# Antibody Fv substitutions against a CPCC domain protein

The target was a cysteine-rich CPCC domain-containing protein from Bacillota.

Target sequence: MKKYRCLCCGNLTLATRAEYDICPVCFWEDDAYLMLDGDEMRFLYYEQKPLPEDLLNLHSGANHGLTLKEGQQNYKAFGACEKEMIPHVRKPKPFEKS

Starting Fv, numbered sequentially along each chain: VH: QVQLQESGPGLVKPSETLSLTCTVSGFSVGDLYWHWVRQAPGKGLEWLGVIFPSESTAYNTPFTSRLTISVDTSKNQFSLKLSSVTAADTAVYYCARFRGRAYDHWGQGTLVTVSS VL: EIVLTQSPDFQSVTPKEKVTITCRASQSVGYALHWYQQKPDQSPKLLIKHASTLESGIPSRFSGSGSGTDFTLTINSLEAEDAATYYCQQPNIRGTTFGQGTKLEIK

The two are predicted to dock like this:
């Protein structure tokens, strides 16, 4: 089954793109609002490419107002996109890291 | 296709432990968020708790002292134990998959009656 | 705890009519508000997710709107099969809550 890369932690943990799936590794929610350009799903073009700075700085309502950039910084700092979720995250599995 | 099926005794005596298992097919129980929800006869839906892929749990406040949710990844199952039951625990118990922040799949529900 | 209050508790409605059900949250949930339909002796069925996104396979007569604290489920031309109880839900990561339900009966 195809997996999608969480844009916050980079692991292949999501079953769908832009349908608000929550990454089990960092707890970032895959917010469709950030990934749509009108009716087009543009996130597929960014799966293996650096995200534009404008996209990194959009605030995600699904992630309590965090930007994707802030979520990424939090993950690096303490292993989750938000401190509240630290007790509930897990380490990535080997097949998720590629 | 994903299917969830609750199983366990339909009758439990007061003060004993209610024990249910949800068997998941078509999807790994280790990959998403698995919830228990119940509904007393003629009443609304009541959330009980969730188990995360880390196997940590979060429970609805009234149940924190009595509720245990666990997972068995080798059998692809997750389970509920509710101790010290009373007649107020009589309900239909549902297991559900949490995906995209919604319950996209539910079991059929199993009625558990607490009676002497 | 976020409390969801639905209105009305019960409504008797005529087929083909437009039906509106509301859900008010005790604090803002943004767009994180879902609607479920439950027919007698059945498990709940997801209708609308994230306030307004129709779940696959759900008839287009169903729609949702709102954000923050005030949300609406609309059935635009009621069918007899829509007789059911409707629940709103907020899906907080640590604890989800449901509204008390709105029962629709067809006249």
């Amino acid at each position: 089954m195809k997996k999608y890369r969480c844009l916050c932690c980079g692991n292949l943990t999501l079953a769908t793109r832009a349908e608000y799936d929550i990454c089990p590794v960092c707890f970032w929610e895959d917010d469709a609002y950030l990934m749509l350009d009108g009716d087009e799903m543009r996130f597929l073009y960014y799966e293996q490419k650096p995200l534009p700075e404008d996209l990194l700085n959009l605030h995600s309502g699904a992630n309590h107002g965090l930007t994707l950039k802030e979520g990424q910084q939090n993950y690096k700092a303490f292993g989750a996109c938000e401190k509240e979720m630290i007790p509930h995250v897990r380490k990535p599995k080997p097949f998720e890291k590629s | 296709q994903v299917q969830l099926q609750e199983s366990g005794p339909g009758l439990v005596k007061p003060s004993e432990t209610l024990s249910l298992t949800c068997t998941v097919s078509g999807f790994s129980v280790g990959d998403l968020y698995w919830h228990w929800v119940r509904q007393a006869p003629g009443k609304g839906l009541e959330w009980l708790g969730v188990i995360f892929p880390s196997e940590s749990t979060a429970y609805n406040t009234p149940f924190t002292s009595r509720l245990t949710i666990s997972v068995d990844t080798s059998k692809n199952q997750f389970s509920l134990k509710l101790s010290s039951v009373t007649a107020a625990d009589t309900a239909v118990y549902y297991c559900a998959r949490f995906r995209g922040r919604a319950y996209d799949h539910w079991g059929q529900g199993t009625l558990v009656t607490v009676s002497s | 705890e976020i409390v969801l209050t639905q209105s009305p508790d019960f409504q008797s409605v005529t087929p083909k009519e437009k039906v509106t059900i509301t859900c008010r949250a005790s604090q803002s949930v943004g767009y994180a508000l879902h609607w479920y339909q439950q027919k007698p002796d059945q498990s709940p069925k997801l209708l609308i997710k994230h306030a307004s996104t129709l779940e696959s396979g759900i008839p287009s007569r169903f729609s949702g709107s709102g954000s923050g604290t005030d949300f609406t489920l609309t059935i635009n031309s009621l069918e007899a099969e829509d007789a059911a109880t409707y629940y709103c839900q907020q899906p907080n990561i640590r604890g989800t809550t449901f509204g008390q339900g709105t029962k629709l009966e067809i006249k």

All structures and outcomes were computed predictions, with nothing measured at the bench.

## The first and second CDRs

The first candidate carried aspartate in place of heavy Leu32 in CDR-H1 and leucine in place of heavy Phe52 in CDR-H2. Leu32 had no consistent target contact, while Phe52 rested against target Phe27 and His88. Per the model, the pair probably lowered affinity relative to the starting design. No reliable pose emerged, and the two effects could not be separated.

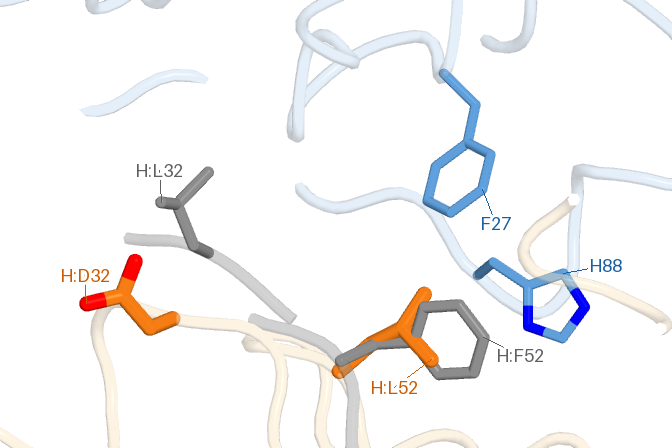
Aspartate in place of heavy Leu32 and leucine in place of heavy Phe52, with old side chains gray, new ones orange, and target Phe27 and His88 blue. The close-ups each come from a single predicted structure, whose polar contacts are dashed; the description keeps to bonds found in a majority of the models.

Next came tryptophan in place of light His50, a CDR-L2 residue lying against target Tyr20. This left predicted binding about unchanged, and the starting design was retained. Tryptophan met the same tyrosine, suggesting that either ring could supply the contact.

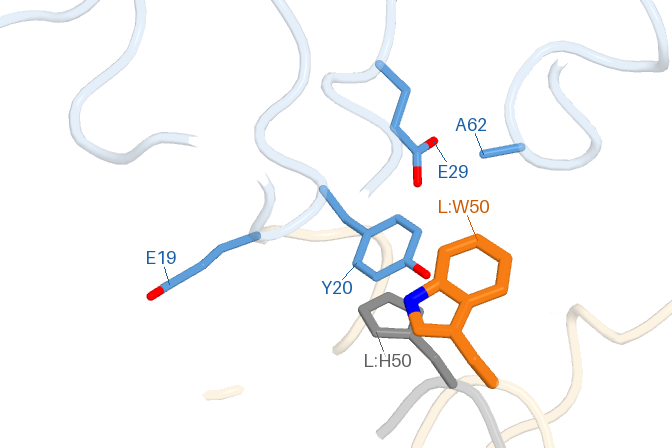
Tryptophan in place of light His50, near target Glu19, Tyr20, Glu29 and Ala62.

Glutamine was then tried in place of heavy Leu32, which lacked a steady partner on the target. In this variant, predicted binding was far stronger than in the starting design, and it became the best design so far. Glutamine made no steady contact either, but neighbouring heavy Asp31 gained a salt bridge to target Arg90, while also approaching the like-charged target Glu96. Heavy Phe52 added contact with target Met85. The benefit therefore seemed indirect, perhaps arising from how CDR-H1 settled.

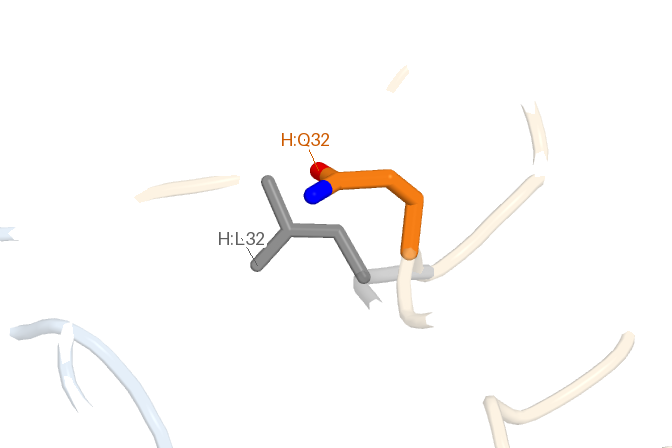
Glutamine in place of heavy Leu32, with no target residue close enough to be drawn.

With Gln32 carried forward, valine went in place of heavy Tyr33. The tyrosine had hydrogen-bonded to the backbone of target Ile22 and lain against Ile22 and Phe27, both in target strands. The prediction was that valine greatly weakened binding, and it was not kept. The Fv could not be placed with confidence. Valine probably lacked the reach to cover this hydrophobic patch, and it had no hydroxyl for the hydrogen bond.

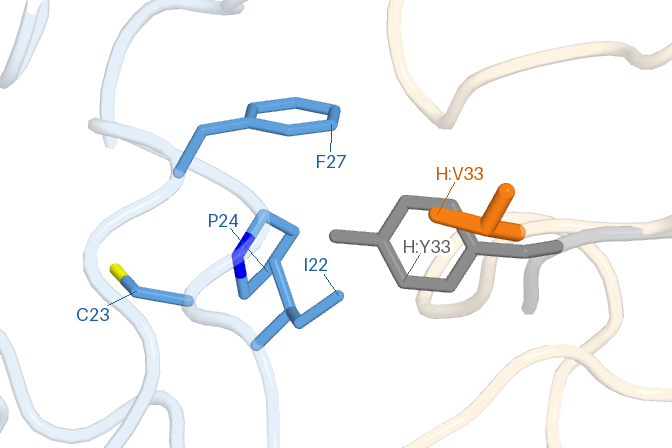
Valine in place of heavy Tyr33, near target Ile22, Cys23, Pro24 and Phe27.

## The CDR-H2 serines and CDR-H3

One candidate combined aspartate in place of heavy Ser56 with arginine in place of heavy Phe98. The serine had touched and hydrogen-bonded to target His88, while the phenylalanine, in CDR-H3, only grazed target Ile22. The model estimated that the pair sharply diminished binding compared with the best design so far. It gave no dependable pose. Either new charge might have been hard to accommodate, but neither was tested alone.

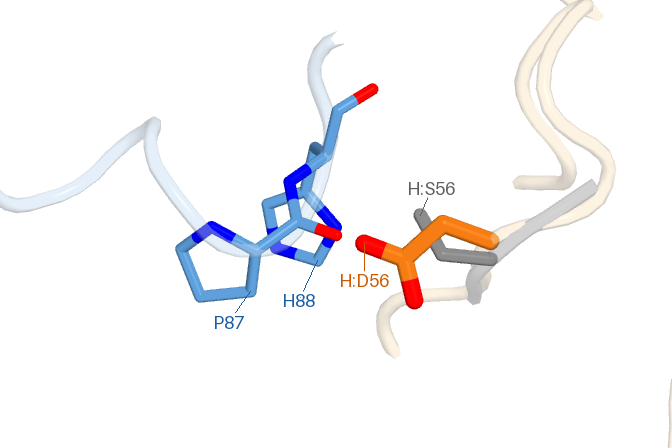
Aspartate in place of heavy Ser56, laid onto the earlier design's pose beside target Pro87 and His88.

Another paired arginine in place of heavy Ser54 with serine in place of heavy Arg99. Ser54 had hydrogen-bonded to the backbone of target His88 and touched target Arg90, and Arg99 had formed a salt bridge with target Asp21. Once both were introduced, the Fv became a much weaker predicted binder, and the pair was dropped. The pose was uncertain. A bulky positive group beside target Arg90, the removal of the salt bridge, or both could have been responsible.

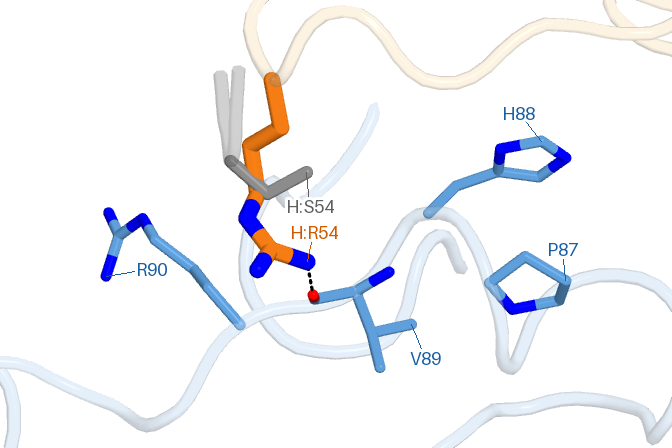
Arginine in place of heavy Ser54, near target Pro87, His88, Val89 and Arg90.

Isoleucine in place of heavy Ser56 changed only the hydrogen-bond partner of the target His88 side chain. According to the model, affinity fell far below that of the best design so far. There was no trustworthy pose to inspect, but the result suggested that a small, neutral hydroxyl suited this spot better than a branched hydrocarbon.

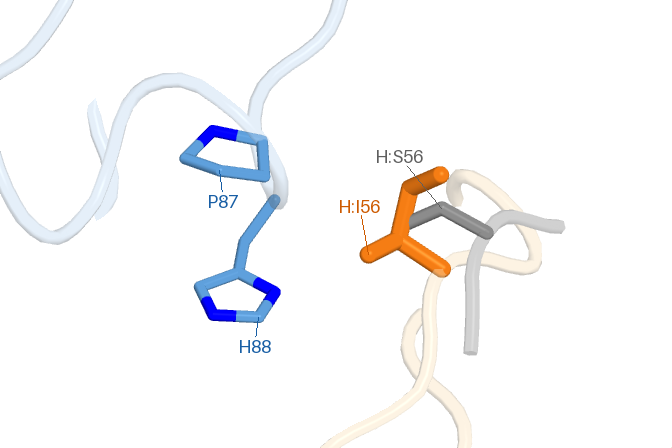
Isoleucine in place of heavy Ser56, beside target Pro87 and His88.

Leucine in place of heavy Ser54 altered the other serine, which had met target Arg90 and the His88 backbone. It weakened modelled binding greatly, so serine stayed. Leucine still touched target Arg90 but could not make the hydrogen bond, and the pose shifted. Heavy Asp31 lost its bridge to target Arg90 and its proximity to target Glu96, and heavy Tyr33 lost its bond to the target Ile22 backbone. Light Tyr31 gained contact with target Tyr33. Extra bulk at one small position had apparently unsettled polar contacts well beyond it.

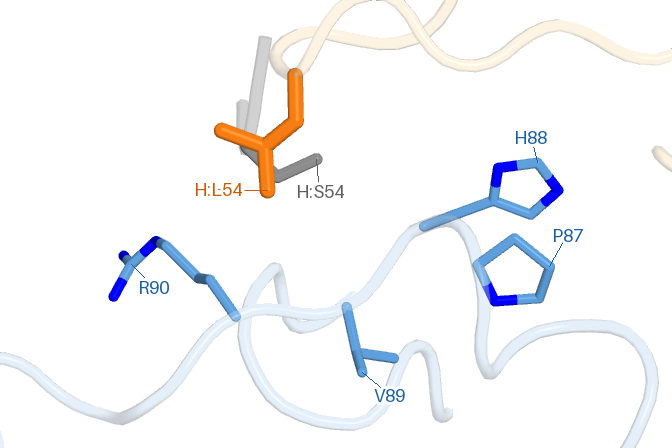
Leucine in place of heavy Ser54, near target Pro87, His88, Val89 and Arg90.

## Around target Met85 and His88

The next candidate had methionine in place of light Arg94 in CDR-L3. The arginine had lain against target Glu84, Met85 and His88, forming a salt bridge with Glu84. In this variant, computed binding was stronger than in the best design so far, and methionine was carried forward. It kept the Met85 and His88 contacts and gave up Glu84. A nonpolar side chain may have suited target Met85 well enough to outweigh the bridge, since surface ion pairs compete with water and often contribute little.

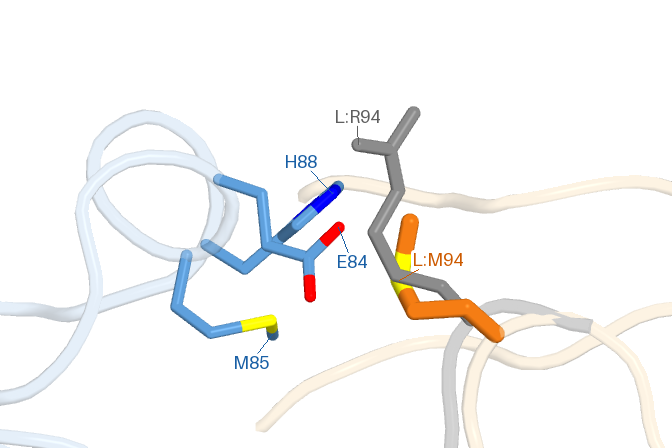
Methionine in place of light Arg94, near target Glu84, Met85 and His88.

Histidine was then put in place of heavy Phe52, whose ring contacted target Phe27, Met85 and His88. The expectation from the model was much weaker binding, and phenylalanine remained. No convincing arrangement of the complex was found. Although aromatic, histidine is smaller and more polar, which probably made it a poor match for this largely hydrophobic patch.

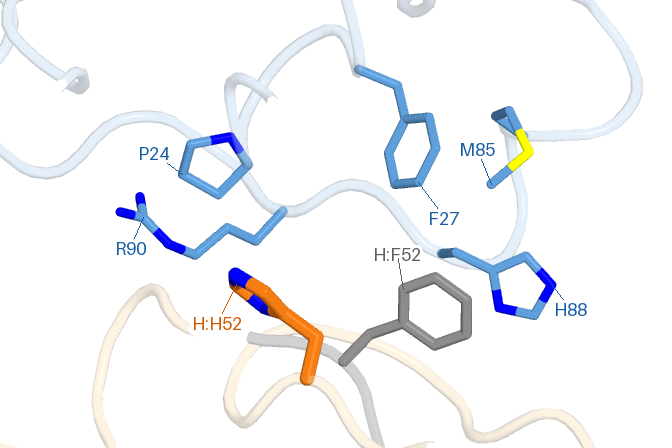
Histidine in place of heavy Phe52, laid onto the earlier design's pose among target Pro24, Phe27, Met85, His88 and Arg90.

Phenylalanine followed in place of light Met94, which had touched target Met85 and His88. The model estimated that binding was essentially unchanged, so methionine stayed. The ring kept both contacts and reached target Phe27, while the backbone of heavy Gly100 gained a hydrogen bond to target Asp21. These added contacts brought no evident advantage.

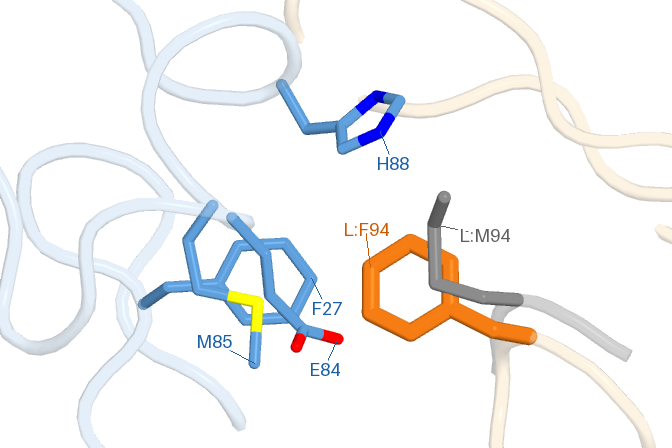
Phenylalanine in place of light Met94, near target Phe27, Glu84, Met85 and His88.

## CDR-H3 at target Tyr20 and Glu29

Isoleucine was tried in place of heavy Arg101, which had rested on target Tyr20 and Glu29 and formed a salt bridge with the latter. With this substitution, the Fv became a far weaker binder in the model, and arginine was retained. Isoleucine touched only Glu29. Leaving that carboxylate beside a hydrocarbon, and losing the tyrosine contact, plausibly explained the drop.

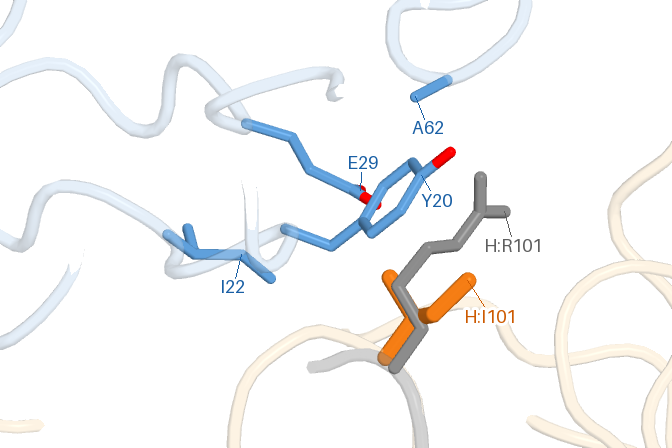
Isoleucine in place of heavy Arg101, near target Tyr20, Ile22, Glu29 and Ala62.

## The surface formed by target Ile22, Phe27 and Met85

Tryptophan in place of light Met94 revisited the side chain lying against target Met85 and His88. Per the model, it probably lowered affinity relative to the best design so far. It kept Met85 but traded His88 for target His64. Since phenylalanine had been tolerated, the larger double ring may have been too big to sit in the same way.

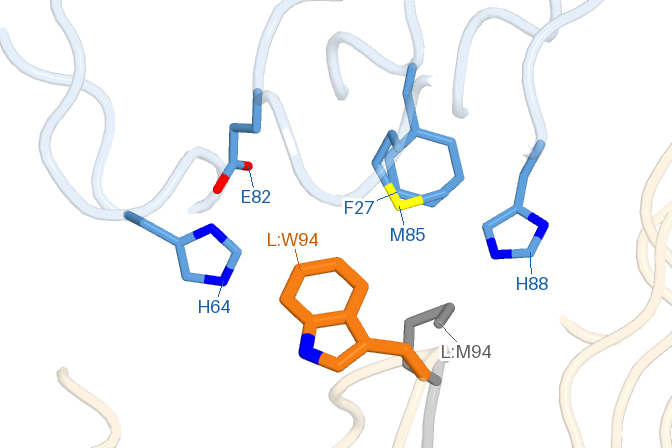
Tryptophan in place of light Met94, near target Phe27, His64, Glu82, Met85 and His88.

Isoleucine then went in place of heavy Phe52, the ring spanning target Phe27, Met85 and His88. It greatly weakened predicted binding and was set aside. Isoleucine reached Phe27 and His88 but not Met85. Heavy Ser56 also lost its hydrogen bond and contact with target His88, and light Met94 came away from target Met85. Hydrophobicity alone seemed insufficient, and the flat ring may have helped to seat its neighbours.

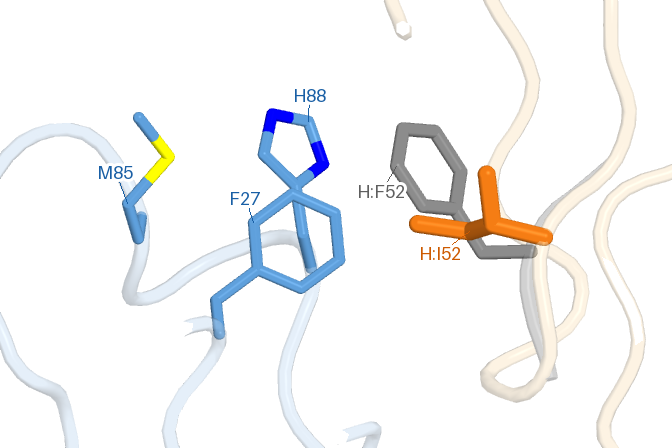
Isoleucine in place of heavy Phe52, near target Phe27, Met85 and His88.

Another candidate joined tyrosine in place of heavy Phe98 with isoleucine in place of light Met94. The phenylalanine had brushed target Ile22, and the methionine had contacted target Met85 and His88. In this variant, predicted binding was stronger than in the best design so far, and both substitutions were carried forward. Tyrosine still only brushed Ile22, and isoleucine touched just Met85. The contacts did not explain the gain, and neither substitution could be credited alone.

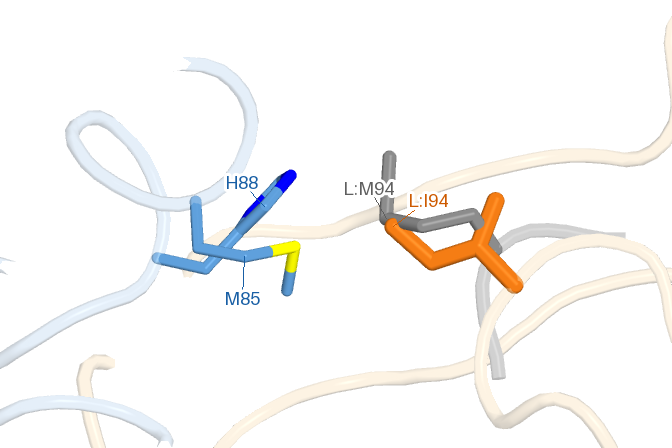
Isoleucine in place of light Met94, beside target Met85 and His88.

On that background, glycine in place of heavy Phe52 removed the side chain that met target Phe27, Met85 and His88. The prediction pointed to far weaker binding, so phenylalanine was kept. The model could not settle on a reliable pose. Glycine presumably left a gap at the interface and may also have loosened CDR-H2.

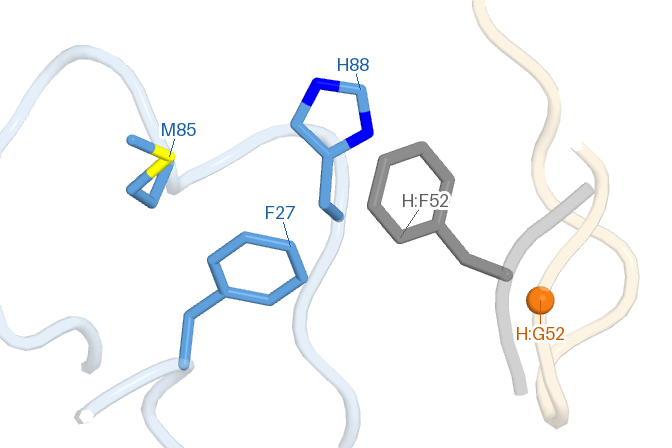
Glycine in place of heavy Phe52, near target Phe27, Met85 and His88.

Leucine was tried in place of heavy Tyr98, which made only marginal contact with target Ile22. The model estimated that binding stayed about the same, and tyrosine was retained. Leucine's contact was equally marginal, suggesting that neither a ring nor a hydroxyl was required there.

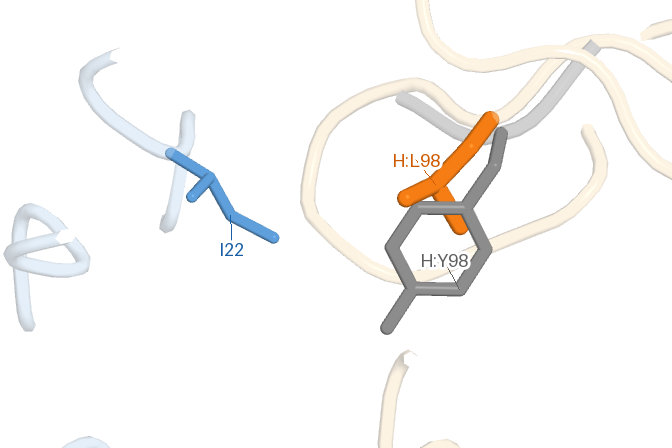
Leucine in place of heavy Tyr98, beside target Ile22.

## The whole interface

The best design overall carried glutamine in place of heavy Leu32, tyrosine in place of heavy Phe98 and isoleucine in place of light Arg94. Its predicted binding was far stronger than that of the starting design, and its interface was modelled with confidence.

Final Fv: VH: QVQLQESGPGLVKPSETLSLTCTVSGFSVGDQYWHWVRQAPGKGLEWLGVIFPSESTAYNTPFTSRLTISVDTSKNQFSLKLSSVTAADTAVYYCARYRGRAYDHWGQGTLVTVSS VL: EIVLTQSPDFQSVTPKEKVTITCRASQSVGYALHWYQQKPDQSPKLLIKHASTLESGIPSRFSGSGSGTDFTLTINSLEAEDAATYYCQQPNIIGTTFGQGTKLEIK

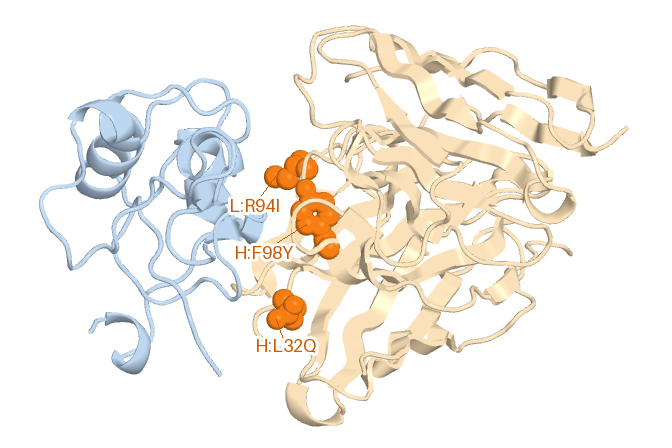
The whole final complex, with the target pale blue, the binder pale orange and the side chains that differ from the start as orange spheres.

The predictions favored aromatic rings over target Ile22, Phe27 and Met85: tyrosine at heavy 33, which also bonded to the target backbone, and phenylalanine at heavy 52, where histidine, isoleucine and glycine all fared much worse. Beside target Pro87 and His88, they favored small hydrogen-bonding serines at heavy 54 and 56 over bulkier hydrophobic residues.

The preference for charge depended on the site. Arginine was favored at heavy 101, opposite target Glu29, and heavy Asp31, though never varied, paired with target Arg90 and Lys93. Light 94, beside target Met85, did better with a moderately sized nonpolar side chain, making arginine and tryptophan the residues to avoid there. Light 50 and heavy 98 allowed some latitude. At heavy 32, just behind the contacts, the predictions strongly favored glutamine over leucine, although neither steadily touched the target.